Interviewer: The target is a Sel1 repeat family protein from Pseudomonadota, and the binder is a 65-residue minibinder.
Target sequence: MKSRKVSLLYAVLLACAMGLNAASAQVGGDFDRAAAAHRQGDYLTSVKLWQPLAGKGQVDAQYNLGVMYYSGDGVKQDYAEAAKWFRMAAEQGDKQAQYYLGSMYLNGEGVKQSESEAQKWYTMNRRAHRHNHAQMEKWQAQLAEMRKQEELRLAYEDSRLHADEKIAELKARAGLPATGVKLAGLPTK
Starting binder sequence: MISFLELSKLIQRTFKKMGKNVLEMSLEELTKFVKKNYKEVEDFDDEDVEFFIYLQRKKFKKKLQ

Predicted structure:
Amino acid sequence: MKSRKVSLLYAVLLACAMGLNAASAQVGGDFDRAAAAHRQGDYLTSVKLWQPLAGKGQVDAQYNLGVMYYSGDGVKQDYAEAAKWFRMAAEQGDKQAQYYLGSMYLNGEGVKQSESEAQKWYTMNRRAHRHNHAQMEKWQAQLAEMRKQEELRLAYEDSRLHADEKIAELKARAGLPATGVKLAGLPTK
Amino acid sequence: MISFLELSKLIQRTFKKMGKNVLEMSLEELTKFVKKNYKEVEDFDDEDVEFFIYLQRKKFKKKLQ
């Protein structure tokens, strides 16, 4: 694990999966619990745990919420919400939040398009703060694939749940009883 | 040395020229390509250039979805 934030996400997800409460997870902290929830795809828990930390000014939580809303990772994509969290982190000197916000102003994402605001944020005074973009991209691709597989699973279950209704409809059109007749071996139309 | 705003715009223009080929390259490959092909970018930290590339590539992927 190359990024501190990605490592912390995994640790918190493990604690939540094992039913540990916030007090018993004090070695890893609420940030780590949110990070772990995020890695396991429990985005509701991830957001729920990060929001209080971000509201108290923890810059890493603010940045992570910004990325989640910007990308739509486990939450409905919302550029205005992303810009809000990125602005808070950017005001604290987070360089990558400043670059995100600058890019959002350049392209009018969740804010009124403005090159002067983009330039302001691109040149804002900085603290040394790093995020591993290559690892984040791999993680996001894995999450997207997991989400796609879950969507396919849910679509399959929905089709299966409606199968009996469709069979009953086909029996009615063919003049067959609603129950007691198996269609195995019959051509379907 | 160009500004970060000009860097961002340069990367956006470069992605328009390269089209879907940018999706076939890693962030490290794209960063080296940009720094090799544009002298005005040479003085930026590789991590800064990579981040602007990451942002532009993320936008490019969303447009294709």
């Amino acid at each position: 694990m190359k990024s501190r934030k990605v490592s912390l996400l995994y640790a918190v997800l493990l604690a939540c999966a094992m039913g540990l409460n916030a007090a018993s997870a004090q070695v890893g902290g609420d940030f780590d619990r949110a990070a772990a929830a995020h890695r396991q795809g429990d985005y509701l828990t991830s957001v729920k745990l990060w929001q209080p930390l971000a509201g108290k000014g923890q810059v890493d939580a603010q940045y992570n919420l910004g990325v989640m809303y910007y990308s739509g990772d486990g939450v409905k994509q919302d550029y205005a919400e992303a810009a809000k969290w990125f602005r808070m982190a950017a005001e604290q000197g987070d360089k990558q939040a400043q670059y995100y916000l600058g890019s959002m102003y350049l392209n009018g994402e969740g804010v009124k398009q403005s090159e002067s605001e983009a330039q302001k944020w691109y040149t804002m005074n900085r603290r040394a703060h790093r995020h591993n973009h290559a690892q984040m991209e791999k993680w996001q691709a894995q999450l997207a694939e997991m989400r796609k597989q879950e969507e396919l699973r849910l679509a399959y279950e929905d089709s299966r749940l409606h199968a009996d209704e469709k069979i009953a409809e086909l029996k009615a059109r063919a003049g067959l009883p609603a129950t007691g007749v198996k269609l195995a071996g019959l051509p379907t139309k | 040395m160009i500004s970060f705003l000009e860097l961002s715009k340069l990367i956006q223009r470069t992605f328009k020229k390269m089209g879907k080929n940018v999706l076939e390259m890693s962030l490290e490959e794209l960063t080296k390509f940009v720094k090799k092909n544009y002298k005005e970018v040479e003085d930026f930290d590789d991590e800064d250039v990579e981040f602007f590339i990451y942002l532009q590539r993320k936008k490019f992927k969303k447009k294709l979805q």
Every shift in binding discussed here reflects how a structure prediction model rates a variant's interface, so structures and outcomes alike are computed, not measured. Trial 1 is F4->I + K61->L. What do the two old residues do?

Designer: F4 sits on the binder's helix 1 and packs against Y122 of the target. K61, on helix 4, has no steady target contact. The pair is disfavored by the calculation, so the starting design remains the parent sequence. The model places the variant too uncertainly for new contacts to be read. One possible reason is that isoleucine, though greasy, lacks the aromatic ring that F4 offers Y122, but the two substitutions are not separated.

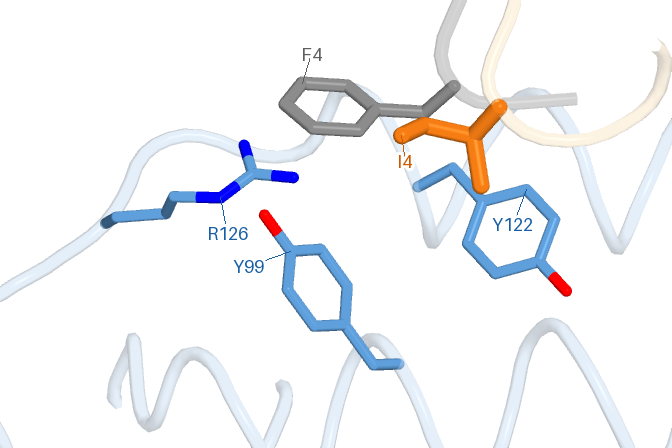
Close-up of F4->I, with the old side chain gray, the new one orange, and target residues Y99, Y122 and R126 blue. These views use one predicted model apiece and draw its polar contacts as dashes; a bond that most other predictions lack is treated as absent in the text.

Interviewer: Trial 2 is E50->R on the same parent sequence. What is at stake there?

Designer: E50 is on helix 4 and makes no lasting contact with the target. Arginine reverses its charge. By the score, the variant is inferior, and the parent sequence stays. No dependable pose comes out, and since E50 touches nothing to begin with, the contacts do not explain the drop.

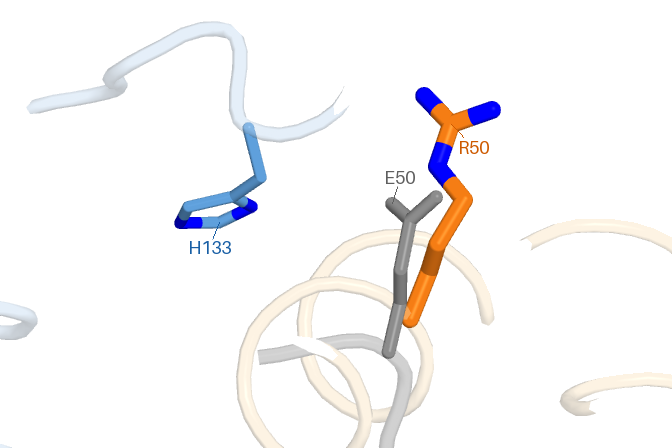
Close-up of E50->R, with target residue H133 drawn.

Interviewer: Trial 3 combines V41->A + F51->E. Where do these sit?

Designer: V41 is in a loop, away from the target. F51 is on helix 4, against target residues Q96, Y99 and Y100. The calculation puts this variant about level with the parent sequence, which is kept. The binder settles into a different pose, where E51 forms salt bridges with K95 and R126 of the target, while A41 still touches nothing. A plausible reading is that the new charge pairs roughly make up for the lost aromatic packing.

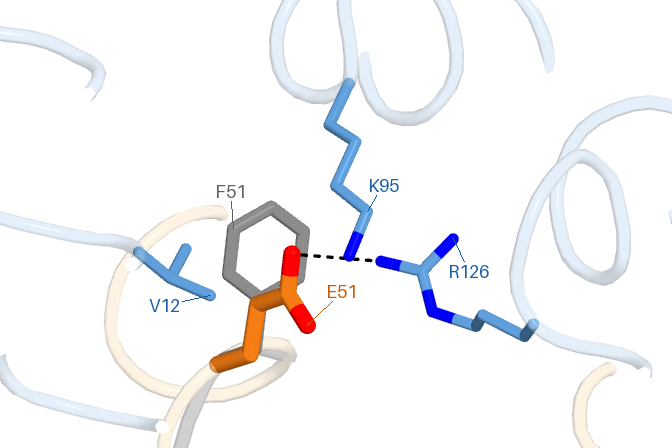
Close-up of F51->E, with target residues V12, K95 and R126 drawn.

Interviewer: Trial 4 pairs the same F51->E with a different partner, D46->P. What does D46 do beforehand?

Designer: D46, near the start of helix 4, has no steady contact with the target, while F51 again covers Q96, Y99 and Y100. This combination is predicted to diminish binding, and the parent sequence is unchanged. The interface is not modelled with any confidence, so whether E51 finds its basic partners cannot be said. Proline fits poorly within most helices, which may contribute, but the trial does not isolate it.

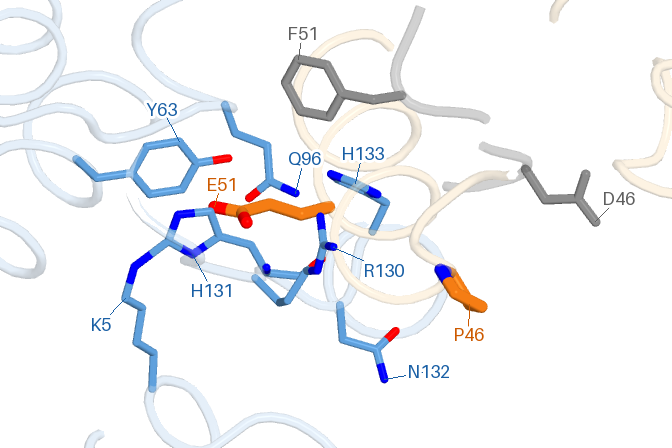
Close-up of F51->E and D46->P, with target residues K5, Y63, Q96, R130, H131, N132 and H133 drawn.

Interviewer: Trial 5 is a single substitution, F52->N. What does the phenylalanine touch?

Designer: F52, on helix 4, packs against two target tyrosines, Y99 and Y122. The calculation disfavors asparagine here, and the starting design carries on as the parent sequence. No trustworthy set of new contacts emerges. The likely reason is polarity: asparagine is small and polar, and it cannot replace the greasy aromatic surface that F52 lays against the two rings.

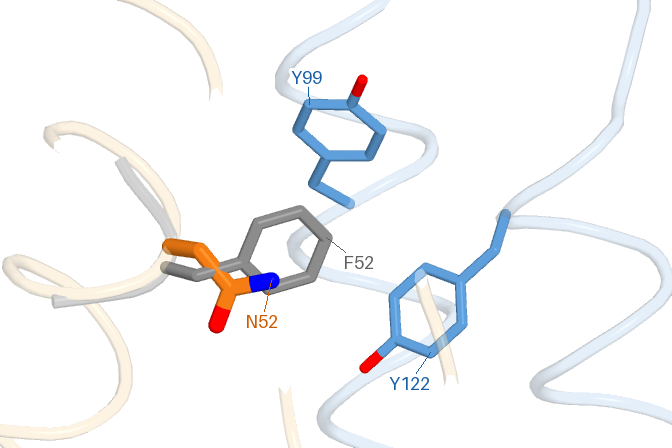
Close-up of F52->N, with target residues Y99 and Y122 drawn.

Interviewer: Trial 6 is L5->M, one greasy side chain for another. What is the leucine's role?

Designer: L5 is on helix 1, against Q119 and Y122 of the target. Methionine is inferior by the score, and the parent sequence holds. The model does not settle on a pose for it. Methionine is similarly nonpolar but longer and more flexible, so shape may matter more than greasiness here, though that is only an inference.

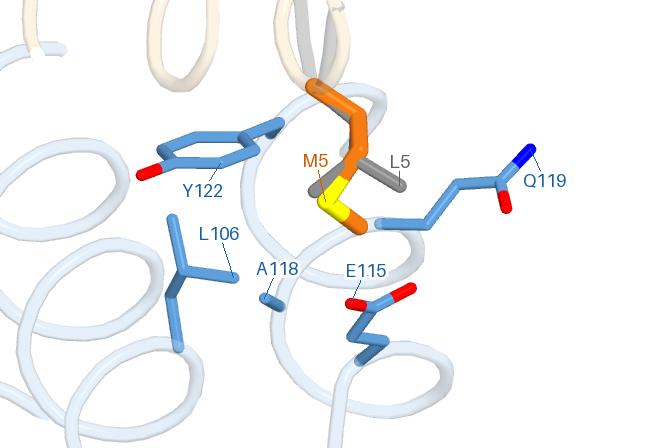
Close-up of L5->M, with target residues L106, E115, A118, Q119 and Y122 drawn.

Interviewer: Trial 7 joins two substitutions already seen in other company, F4->I + F51->E. What is being replaced?

Designer: Two aromatic contacts: F4 against Y122 of the target, and F51 against Q96, Y99 and Y100. The double variant is predicted to diminish binding, so the starting design is still the parent sequence. Its placement is too unsure to give contacts. Losing both rings from a tyrosine-rich surface may be the cause, but the trial cannot divide the blame.

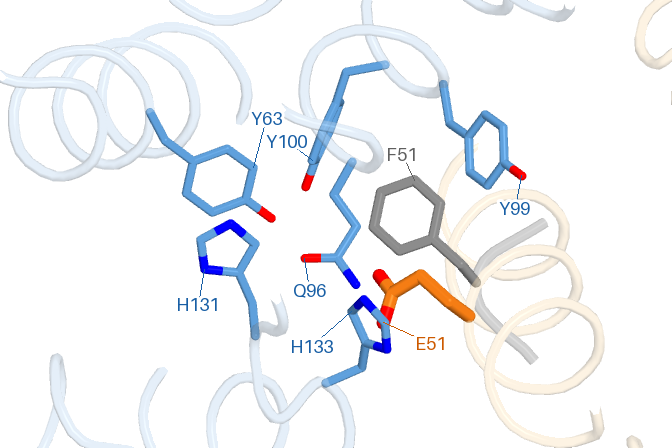
Close-up of F51->E, with target residues Y63, Q96, Y99, Y100, H131 and H133 drawn.

Interviewer: Trial 8 is S8->A + R57->Y. What do serine and arginine contribute?

Designer: S8, on helix 1, hydrogen-bonds to the target's Y122 and also packs on it. R57, on helix 4, has no steady target contact. The pair is strongly favored by the calculation, far ahead of the starting design, and it becomes the parent sequence.

A8 gives up the hydrogen bond but still packs on Y122, and Y57 touches nothing. Elsewhere, L5 loses its packing on Y122 while its backbone gains a hydrogen bond to Q119, K58 gains one to Y100, and K59 now packs on N107. A small nonpolar side chain may suit the ring of Y122, but the trial does not show which substitution earns the gain.

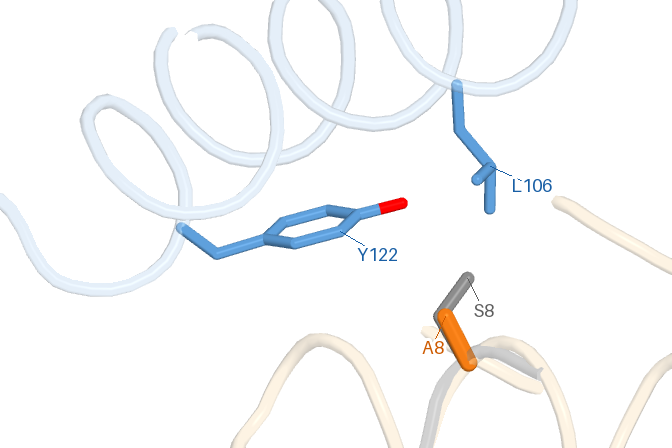
Close-up of S8->A, with target residues L106 and Y122 drawn.

Interviewer: With A8 and Y57 now in the parent sequence, trial 9 is F4->P + K58->V. What do those two positions hold?

Designer: F4 packs on the target's Y122. K58, on helix 4, hydrogen-bonds to S71 and Y100 of the target. The variant is inferior by the score, and the parent sequence stays as it is. The pose shifts: P4 still reaches Y122 and adds T123, but V58 has no steady contact. Valine's side chain cannot hydrogen-bond, which may account for some of the loss, though the change at F4 is tangled up with it.

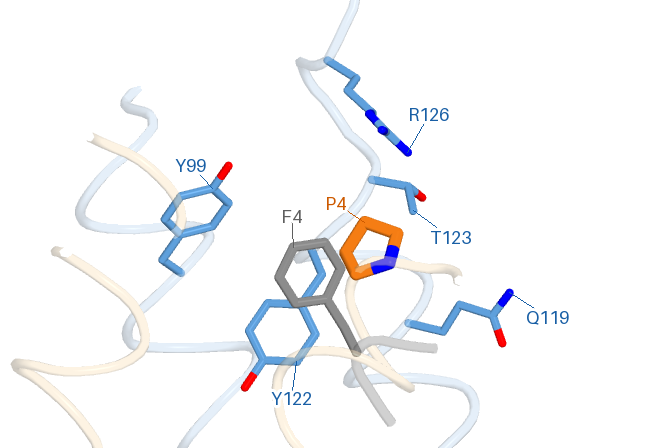
Close-up of F4->P, with target residues Y99, Q119, Y122, T123 and R126 drawn.

Interviewer: Trial 10 is L5->Y + E50->R. What does L5 touch in this parent sequence?

Designer: It packs on E115 and Q119 of the target, and its backbone hydrogen-bonds to Q119. E50 is still without a target contact. This pair is predicted to diminish binding by a large margin, and the parent sequence is retained. No pose can be relied on. Tyrosine is much bulkier than leucine and may not fit, but E50->R also does poorly by itself in trial 2, so the drop has two possible sources.

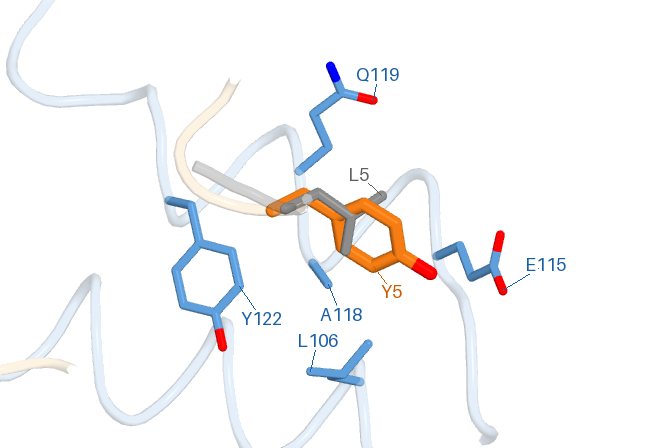
Close-up of L5->Y, with target residues L106, E115, A118, Q119 and Y122 drawn.

Interviewer: Trial 11 is L5->F + F52->V. Which contacts are exposed to change?

Designer: On helix 1, L5's packing on target residues E115 and Q119. On helix 4, F52's packing on Y99 and Y122. The calculation disfavors the variant heavily, and the parent sequence does not change. Again the model commits to no clear interface. One substitution adds bulk and the other removes a ring, so either could be at fault.

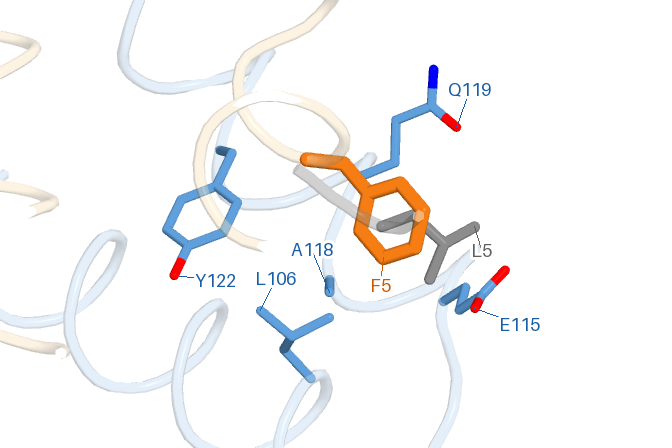
Close-up of L5->F, with target residues L106, E115, A118, Q119 and Y122 drawn.

Interviewer: Trial 12 tests F51->E with no partner. What does F51 hold at this stage?

Designer: The same target residues as before: Q96, Y99 and Y100. Alone, the substitution is inferior by the score, and F51 stays in the parent sequence. E51 does form salt bridges with the target's K95 and R126, K9 now packs on L106, and K62 pairs with D73. In the shifted pose, however, D48 loses its salt bridge with K95 and its hydrogen bond to Y99, and Q12 loses its hydrogen bond to N107. The new charge pairs probably do not repay those losses and the missing aromatic packing.

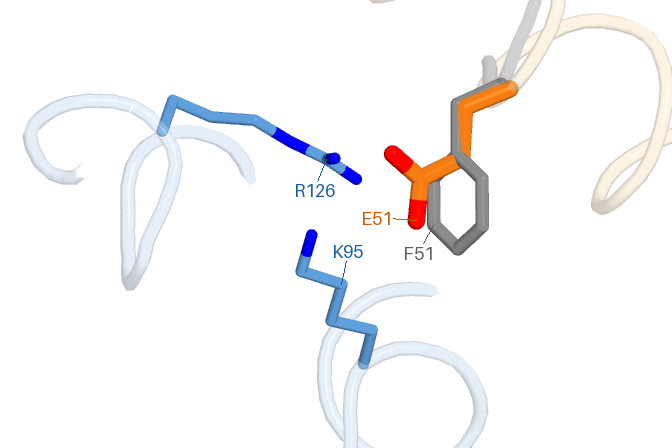
Close-up of F51->E, with target residues K95 and R126 drawn.

Interviewer: Trial 13 returns to F52->N, now on the improved parent sequence. Is F52 doing the same job?

Designer: Yes, it packs on the target's Y99 and Y122. Asparagine is predicted to diminish binding greatly, and the parent sequence keeps its phenylalanine. No firm pose is available to show what replaces the contact. As in trial 5, a small polar side chain is a likely mismatch for two aromatic rings.

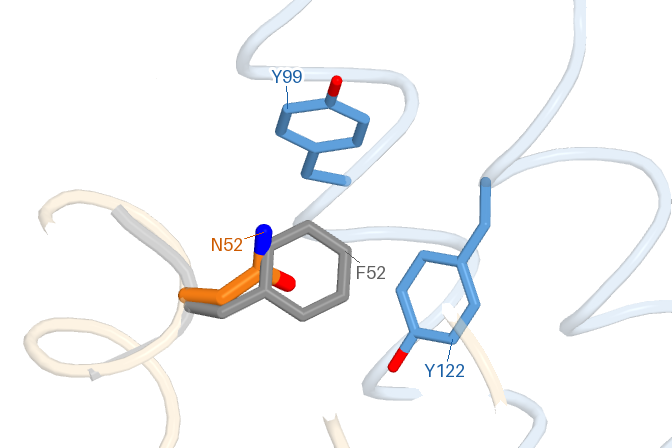
Close-up of F52->N, with target residues Y99 and Y122 drawn.

Interviewer: Trial 14 is Y57->K, at a position that arginine holds in the starting design. Does Y57 touch the target?

Designer: Not steadily. Lysine is nonetheless superior by the score, a plain gain, and it enters the parent sequence. K57 makes no steady contact either. The pose shifts, and its neighbor K58 gains packing on Y70 of the target. The contacts do not say why lysine helps; it does restore the positive charge that R57 carries at the start.

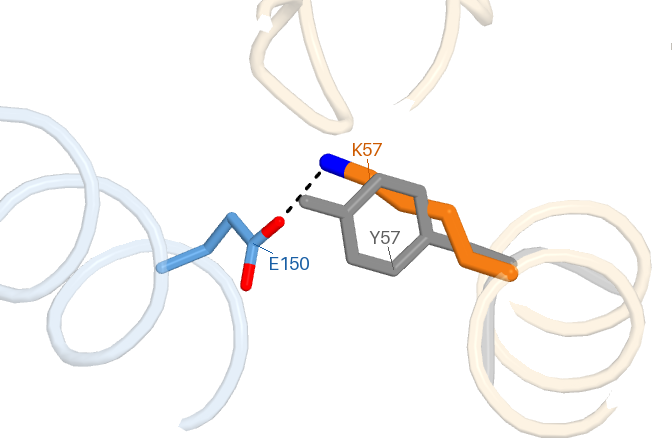
Close-up of Y57->K, with target residue E150 drawn.

Interviewer: Trial 15, on the parent sequence with K57, is T14->V + E50->M. What do these residues do?

Designer: T14 is on helix 1 and E50 on helix 4, and neither has a steady target contact. The pair is favored by the calculation, clearly though not enormously, and both substitutions are carried forward. V14 and M50 stay out of contact too, but the pose shifts and Y54 now packs on the target's Y100. Both changes replace polar side chains with nonpolar ones; how that helps, and which matters more, remains open.

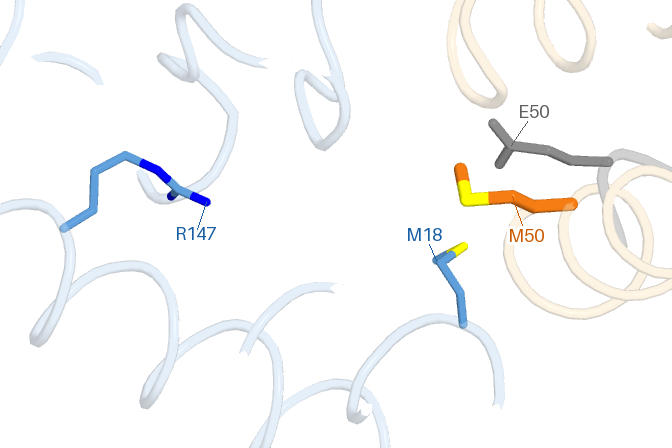
Close-up of E50->M, with target residues M18 and R147 drawn.

Interviewer: Trial 16 is F52->L on that parent sequence. What does leucine have to replace?

Designer: The packing of F52 on Y99 and Y122 of the target. Leucine is far inferior by the score, so F52 is kept. L52 has only a marginal contact with Y122 and none with Y99. Q12 gains packing on L106, but Y54 loses its packing on Y100. Leucine is nonpolar, so greasiness alone seems insufficient; the larger aromatic ring probably matters.

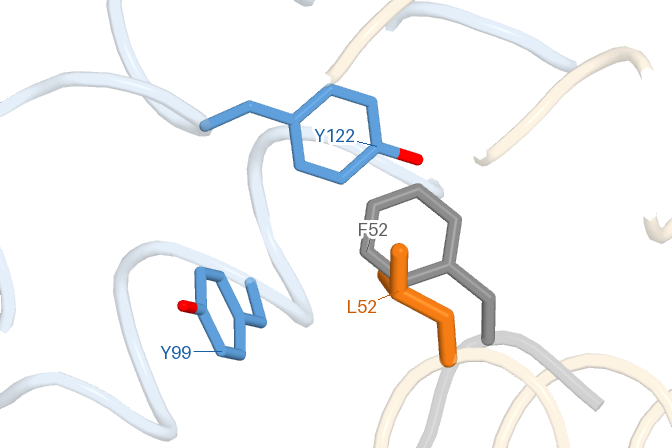
Close-up of F52->L, with target residues Y99 and Y122 drawn.

Interviewer: Which sequence ranks highest overall?

Designer: The variant from trial 15. It differs from the starting design by S8->A + T14->V + E50->M + R57->K, is predicted to bind far better, and has a confidently modelled interface.
Final binder sequence: MISFLELAKLIQRVFKKMGKNVLEMSLEELTKFVKKNYKEVEDFDDEDVMFFIYLQKKKFKKKLQ

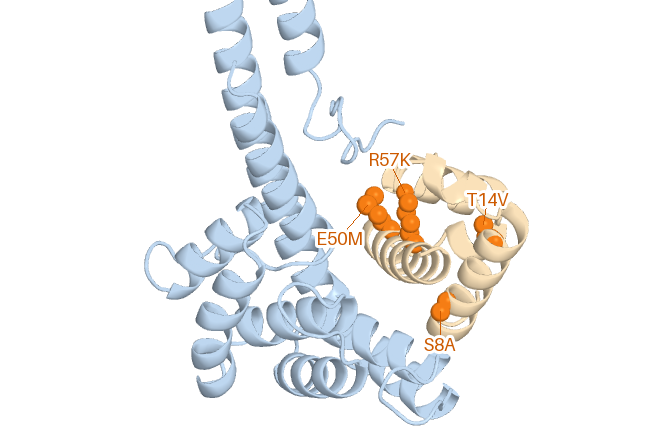
The whole final complex, with the target pale blue, the binder pale orange, and the side chains that differ from the start shown as orange spheres.

Interviewer: What does this target want from a binder?

Designer: The predictions favor aromatic side chains on helix 4 against the target's tyrosines. F52, on Y99 and Y122, is the clearest case: asparagine and leucine both fail there alone, and valine fails in a pair. F51, on Q96, Y99 and Y100, also looks worth keeping. Glutamate can reach K95 and R126, but it ranks no better than level in any trial.

On helix 1, L5 is best left as leucine. Methionine loses alone, while tyrosine and phenylalanine lose in pairs. F4 also looks useful against Y122, though it is never tested by itself. Alanine at position 8 sits in the best design, with its own share of the gain unproven.

Around this core, polar and charged partners suit the target's edges: K9 with E115, Q12 with N107, D48 with K95 and Y99, and K59 with E109. K58 meets Y70, S71 and Y100, and valine there accompanies a loss.

Positions without direct contact still count. Lysine is preferred to tyrosine at 57, and arginine is best avoided at 50, where methionine is part of a favored pair. What to avoid, then, is trading the central rings for small, polar or charged side chains, or reshaping L5.